Student: How can a small binder grip a surface made mostly of leucine, isoleucine, valine and phenylalanine, with so few groups available for hydrogen bonds?

Tutor: Largely by matching its shape with nonpolar side chains that exclude water. Which protein poses this problem?

Student: A DUF2993 domain-containing protein from Calotrichaceae, possibly just one domain of it.

The target sequence: MPNNPGLGEQALNKAAEIGITSQLDEVENLDVNVKTDPLKLMQGELDSVKIDGEGLVMQKSLRVEELHMQVDNVAINPLSVAFGKVELTRPTQGSAKIVLTETDINCAFNSDYIRSKLQSQTINLSGQPVAVSLKQVDFHLPGQNRVELKADVQLDNNENHLVEFSAVPTVSANGKTINLENVEYPQGEESSSITQSLIDATSEILNLDNFDLQGMTLTIKGLYPEVGQFIIAAEAYVEQIPSA

The starting design, a two-helix minibinder of 65 residues: QNLLKSILKFIAGMFQLTIGIVGTAAYLIAAKAFGDDDDDEELEKLFEKNMKRFEKLFKRFLEKN

The predicted pose of the binder on its target:
Amino acid sequence: MPNNPGLGEQALNKAAEIGITSQLDEVENLDVNVKTDPLKLMQGELDSVKIDGEGLVMQKSLRVEELHMQVDNVAINPLSVAFGKVELTRPTQGSAKIVLTETDINCAFNSDYIRSKLQSQTINLSGQPVAVSLKQVDFHLPGQNRVELKADVQLDNNENHLVEFSAVPTVSANGKTINLENVEYPQGEESSSITQSLIDATSEILNLDNFDLQGMTLTIKGLYPEVGQFIIAAEAYVEQIPSA
Amino acid sequence: QNLLKSILKFIAGMFQLTIGIVGTAAYLIAAKAFGDDDDDEELEKLFEKNMKRFEKLFKRFLEKN
Repeated sequence: MPNNPGLGEQALNKAAEIGITSQLDEVENLDVNVKTDPLKLMQGELDSVKIDGEGLVMQKSLRVEELHMQVDNVAINPLSVAFGKVELTRPTQGSAKIVLTETDINCAFNSDYIRSKLQSQTINLSGQPVAVSLKQVDFHLPGQNRVELKADVQLDNNENHLVEFSAVPTVSANGKTINLENVEYPQGEESSSITQSLIDATSEILNLDNFDLQGMTLTIKGLYPEVGQFIIAAEAYVEQIPSA
Repeated sequence: QNLLKSILKFIAGMFQLTIGIVGTAAYLIAAKAFGDDDDDEELEKLFEKNMKRFEKLFKRFLEKN
């Protein structure tokens, strides 16, 4: 092992790139940049880790066009690694920005993995639970901070409806909820009633407090729907890394 | 609703992977720099073992909804 600190950082960057790449289904590009020094490294401490990725695929179907992530002041108990655990000695803060393209979002909606999760949903329509099946989803990013969605929905009474709306996604002041504002309905009143019920159900589910993040607090800092791409900015406060 | 949830869980999972894998790699590189020759083979086995643990953890984390 060379004793040059610069070579140690290069080896760390490469090992991290290999390790992270091995956890994803596809990677077009991944660049890891770790800042530390030999004494901090021996103590399990890193000044920062920066990740810049392109074309990242997980769960065979969810593709992210770009990922930019940074974590600061990482401190790990070195002895925990010997037992296959990563025990933090202090909380770690980080930030991330991801870019999703309209094409990637539509591919994800129509993938076998996500379609299995969209089937057999139950919504509350006029006080009654109704089972719905999403047959096809067409997602569009026209710009002006709007998202547009068309979905072919089948009710459990075998009625088929086209759910179509556009809206402005917004983040609550605490960064934990996402709301759809300025909703527009190109469809008639009947489709609008079913669409509103689906929007209400969706808005309730988009609350980060309902997620089990296993030792992490995630805060949404911004949602930026642009022409053809959707940008999400988030911050994290990581207290522990789960162990098997 | 499921897509946005999946994306947010991806972001959270990437933080976990970044800290965990980089931390594991950092420990093993430091240990290799100050260990003897017998340690090199054990360190490589430990790295592979931890990568398998992260693979299992990451898949389980993403499948939880």

Tutor: Every structure and binding outcome here comes from computation rather than measurement. Mutations are always in the binder, and each trial is compared with the parent sequence, the best design so far.

Student: The first trial is I29→L + R53→M. I29 touches target A11 and L12, while R53 lies against target G84 and hydrogen-bonds to the F83 backbone. What happens to recognition?

Tutor: Predicted recognition looks essentially the same, so the parent stays. The variant's placement is uncertain, however, so we cannot tell what either new side chain touches.

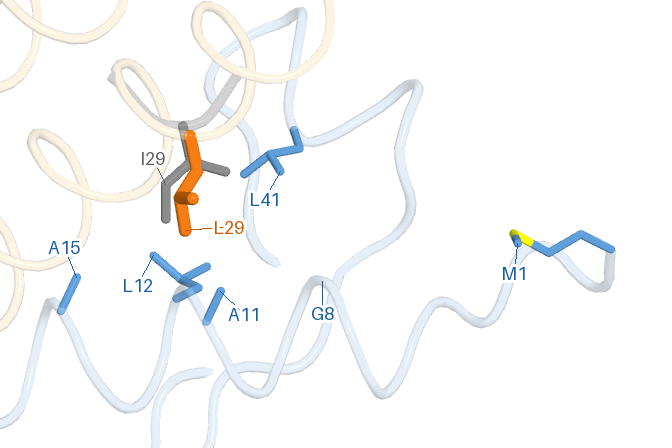
I29→L beside target A11, L12 and A15, with the old side chain gray, the new one orange and target residues blue. Here and below, any dashes link polar atoms that lie close in one sampled model; the text counts only contacts that most of the models share.

Student: How does A12→I + A26→R affect the favourability of binding? Both alanines are in the first helix, against target M216 and L12 respectively.

Tutor: It goes down in the prediction. Larger side chains may crowd these spots, but without a reliable bound structure that remains a guess.

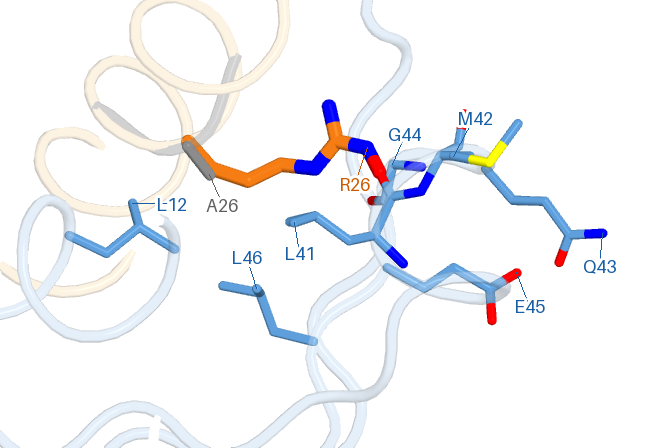
A26→R near target L12, L41 and L46.

Student: Does the binder bind better with F10→I + A33→E? F10 meets target M58 and V64, and A33 has no lasting contact.

Tutor: No, it is predicted to bind about the same. I10 keeps target M58 and trades V64 for L62, while E33 grazes G8. Position 10 seems to tolerate a nonaromatic hydrophobe, but neither mutation is kept.

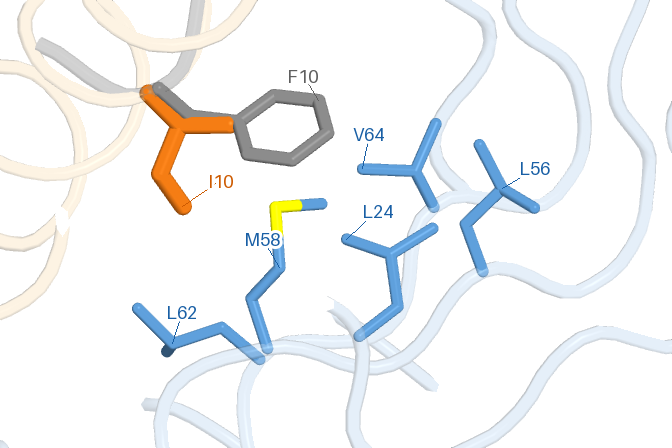
F10→I among target M58, L62 and V64.

Student: N2 rests against target L118, and L17 against target Q23. Is it true that N2→S + L17→V would impair recognition?

Tutor: Not true; computed recognition stays steady. The pose is too uncertain to explain why, and the parent is unchanged.

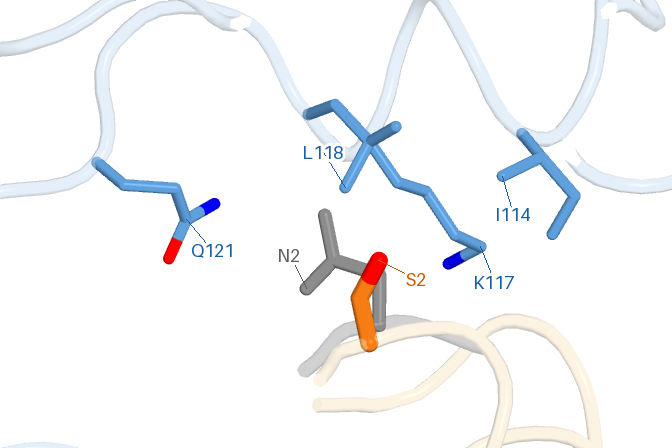
N2→S near target I114, L118 and Q121.

Student: Is Q1→M + K59→R at least as good as the parent? Q1, at the binder's tip, touches target T202 and I205. K59, in the second helix, has no consistent partner.

Tutor: Yes, it surpasses it by a wide predicted margin and becomes the parent sequence. Yet M1 only brushes target I205 and L206, and R59 finds no steady partner either. These contacts don't explain the gain, and neither mutation can be credited alone.

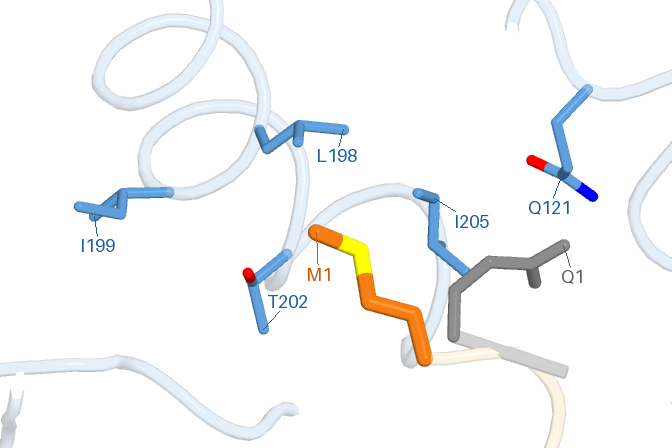
Q1→M beside target T202 and I205.

Student: What does F47→E + E63→D do to affinity? Both sit in the second helix, F47 skimming target A15 and G19, and E63 skimming target Q59.

Tutor: It reduces predicted affinity. D63 gains hydrogen bonds to target Q59, Y113 and the K117 backbone, but E47 loses touch with the target. Binder I21 and M51 also lose their contacts with target Q23, which may outweigh the new bonds.

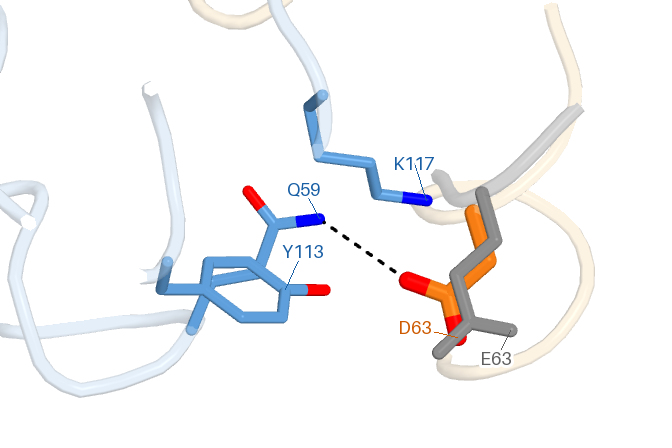
E63→D near target Q59, Y113 and K117.

Student: Help me understand L3→V + L4→F. Near the start of the first helix, L3 contacts target I105, A108 and F109, and L4 contacts target I178 and L206.

Tutor: Modelled recognition improves greatly, and both mutations join the parent sequence. V3 keeps target A108 and F109, while F4 reaches I105, F109, F139, L206 and F230. The ring plausibly fills an aromatic pocket, with the smaller valine making room, though their contributions aren't separated.

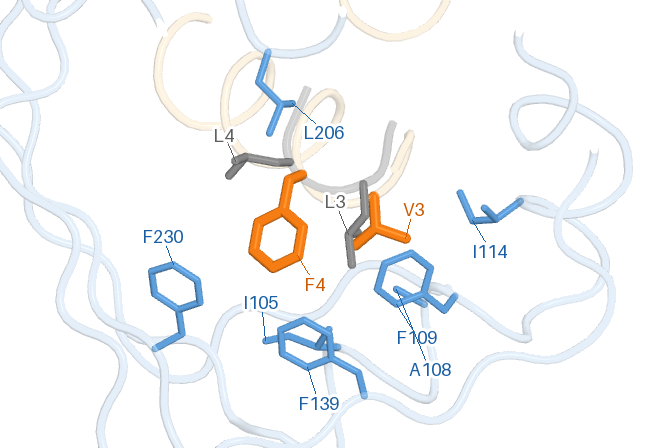
L3→V + L4→F among target I105, A108, F109, F139, L206 and F230.

Student: Is binding more or less favourable with A12→F + Y27→F? A12 faces target M216, and Y27 lies along target P78, V81 and A82.

Tutor: Much less, by the prediction. F12 adds target L213, but binder Q16 loses its hydrogen bond to that residue's backbone, and F27 gives up target A82. Bulk at position 12 may displace its neighbours, although the missing tyrosine hydroxyl could also matter.

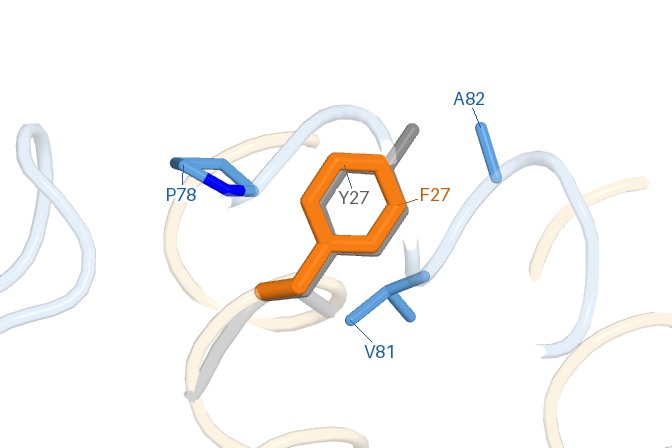
Y27→F beside target P78, V81 and A82.

Student: Does F4→D + L57→M bind better? F4 occupies that aromatic pocket, and L57 touches target S243 and A244.

Tutor: No, it is expected to bind worse. D4 retains only target L206, while M57 shifts to P242 and A244. A short, charged side chain probably leaves the pocket unfilled and is costly to strip of water.

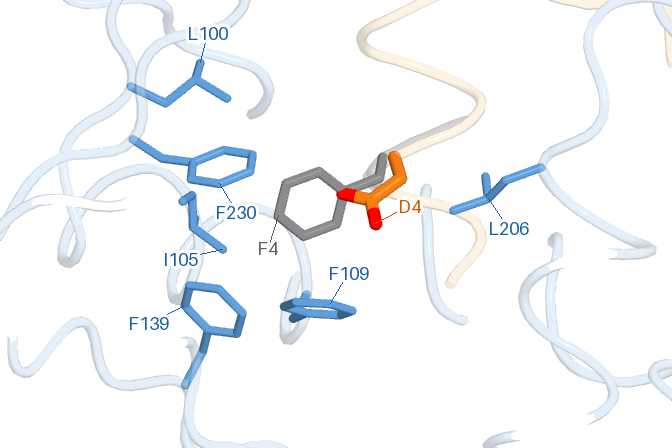
F4→D near target F109, F139, L206 and F230.

Student: L8 nestles among target L208, F211 and I220, and I21 meets target G19, I20 and Q23. I claim L8→K + I21→M impairs recognition. True?

Tutor: True, predicted recognition is severely impaired. M21 keeps the same partners. K8 hydrogen-bonds to the target's L208 backbone but loses I220, and binder F4 slips away from target I105, F109 and F139. Charge in this oily patch is the likelier culprit.

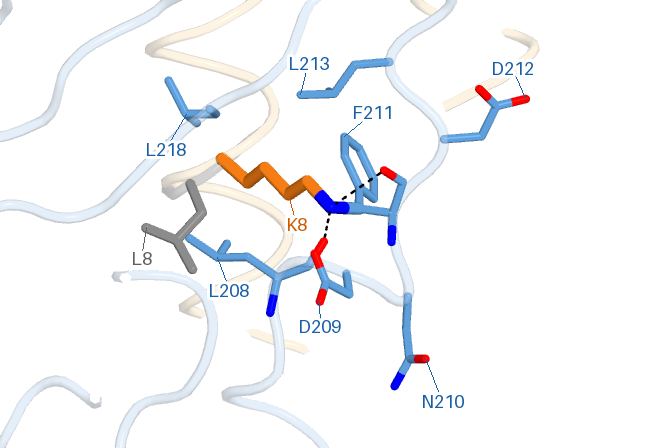
L8→K near target L208, F211 and L213.

Student: Does N2→A + L8→Y at least match the parent? N2 now only grazes target L118 and Q121, and L8 sits in the same oily patch.

Tutor: No, the prediction falls far short. A2 settles against target L118. Y8 keeps leucine's partners and hydrogen-bonds to the target's L206 backbone, but binder F4 again loses target I105 and F109. Perhaps both lysine and tyrosine reach too far here and shift the helix.

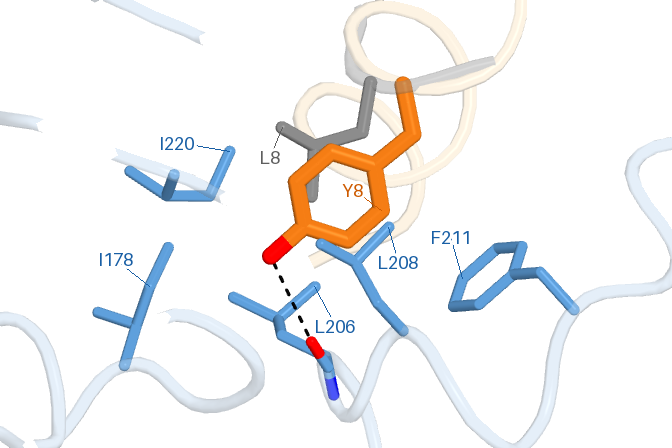
L8→Y among target L206, L208, F211 and I220.

Student: What about affinity with K9→Q + E55→D? K9 leans on target F211, and E55 has a backbone hydrogen bond with target Q23.

Tutor: Computed affinity is left about where it was, so the parent stands. Q9 lightly touches target F211, D212 and L213, and D55 preserves the hydrogen bond. Neither original side chain appears essential.

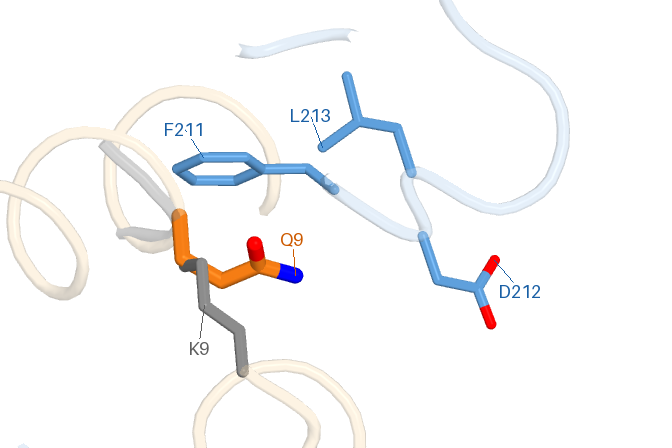
K9→Q beside target F211, D212 and L213.

Student: How does I21→Y + F47→P affect recognition? I21 fits against target G19, I20 and Q23, with F47 loosely over target A15 and G19.

Tutor: Recognition suffers badly in the prediction. Y21 hydrogen-bonds to target Q23 but loses I20, and P47 has no stable contact. Tyrosine may be too bulky, or proline, lacking a backbone NH, may disrupt the second helix.

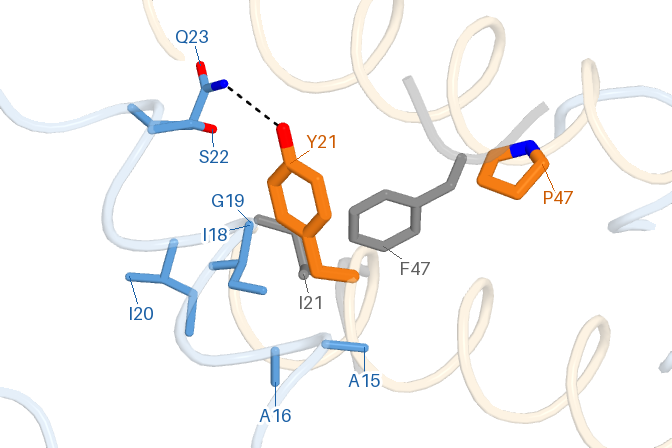
I21→Y + F47→P near target A15, G19, I20 and Q23.

Student: And the favourability of binding with S6→P + I19→M? S6 brushes target Q59, L62 and L118, while I19 sits among target V71, T92, V238 and I241.

Tutor: It is computed to go down. M19 keeps those partners and adds target L88, and P6 meets I114. However, binder V3 loses target A108, and binder F4 loses target I105 and F109. Proline may be distorting that end of the helix.

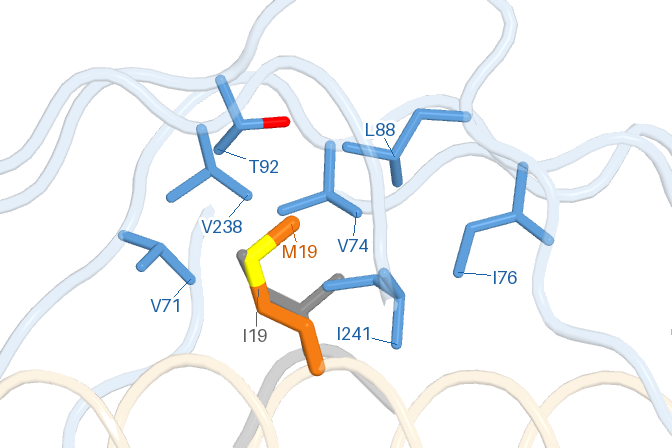
I19→M among target V71, L88, T92, V238 and I241.

Student: Is binding better with F47→H + E63→M? F47 has its light contact with target A15 and G19, and E63 now just reaches target Y113.

Tutor: No, it is modelled as worse. H47 makes no lasting contact, and M63 skims target Q59. As with F47→E + E63→D, binder I21 and M51 lose their hold on target Q23. F47 may brace this region, though position 63 changes in both trials too.

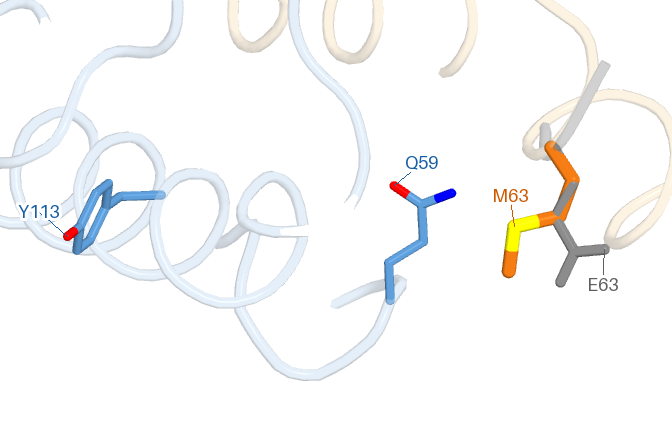
E63→M near target Q59 and Y113.

Student: A12 adjoins target M216, and A25 lightly meets target L12, A15 and A16. Would A12→V + A25→D impair recognition?

Tutor: Yes, predicted recognition is strongly impaired. V12 adds target L218, while D25 presses against target L12 and A15 and hydrogen-bonds to the A16 backbone. Binder F4 loses much of its pocket. Crowding at position 12 would fit the isoleucine and phenylalanine variants too, but a charge among nonpolar residues at 25 is also suspect.

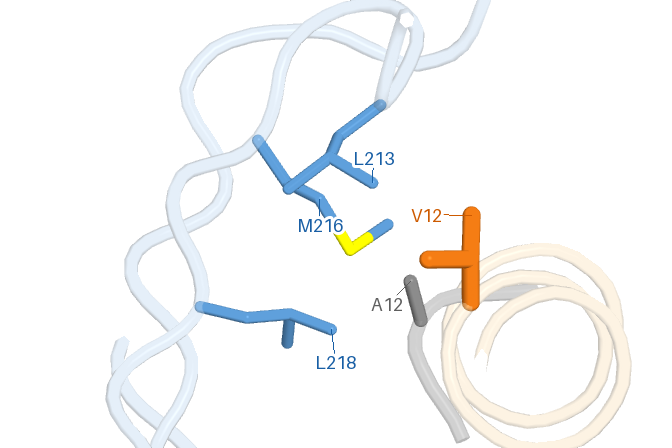
A12→V beside target L213, M216 and L218.

Student: Does F4→T + F61→K hold up against the parent? F4 fills the aromatic pocket, and F61 rests on target L213.

Tutor: No, its predicted binding falls far short. T4 keeps only target L206. K61 leaves target L213 for P242 and a hydrogen bond to the S243 backbone. Like aspartate, threonine is probably too small and polar for the pocket, and losing the F61 ring may add to the cost.

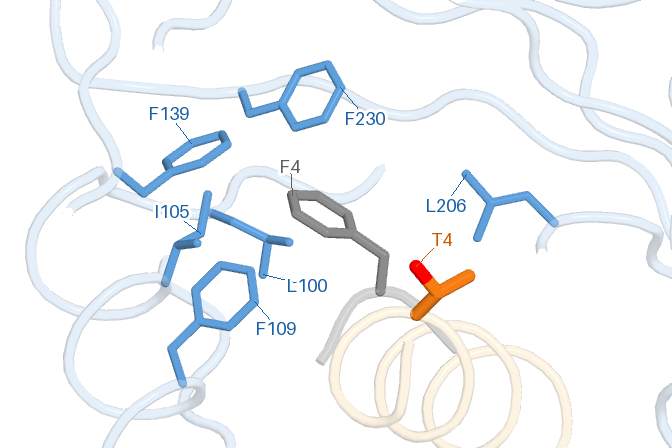
F4→T near target I105, F109, F139, L206 and F230.

Student: Which design is best overall?

Tutor: The one carrying Q1→M + L3→V + L4→F + K59→R. It is predicted to bind far better than the start, with a confidently modelled interface.

Its sequence: MNVFKSILKFIAGMFQLTIGIVGTAAYLIAAKAFGDDDDDEELEKLFEKNMKRFEKLFRRFLEKN

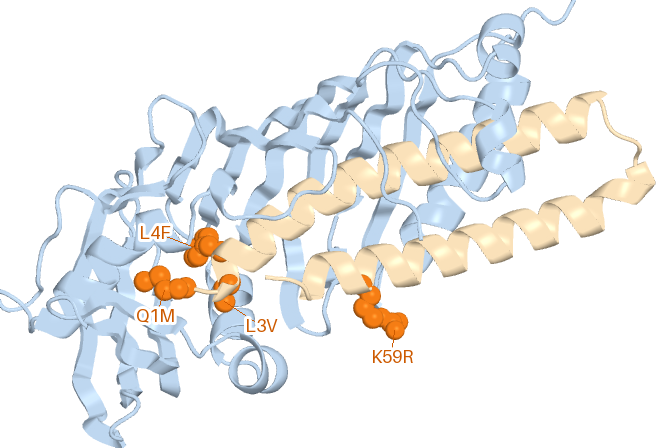
The whole final complex, with the target pale blue, the binder pale orange and side chains that differ from the start as orange spheres.

Student: So what does this target want from a binder?

Tutor: The predictions favor a long hydrophobic first helix. They suggest phenylalanine at binder position 4, beside V3, to fill the pocket of target F109, F139 and F230, and leucine at 8 against target L208, F211 and I220. Binder F15 and I19 carry the middle of the interface against the target's strands, though F15 is never varied. I21 and Y27 continue the nonpolar contact, supported by F47 and F61 from the second helix. M1 and R59 come with a large predicted gain that remains unexplained, while positions 9, 10 and 55 appear to accept conservative changes.

Since the mutations all come in pairs, the warnings are inferences. The predictions disfavor small polar residues at 4, lysine or tyrosine at 8, larger replacements for A12, and proline within the helices. Above all, they argue against trading a snug nonpolar fit for an extra hydrogen bond.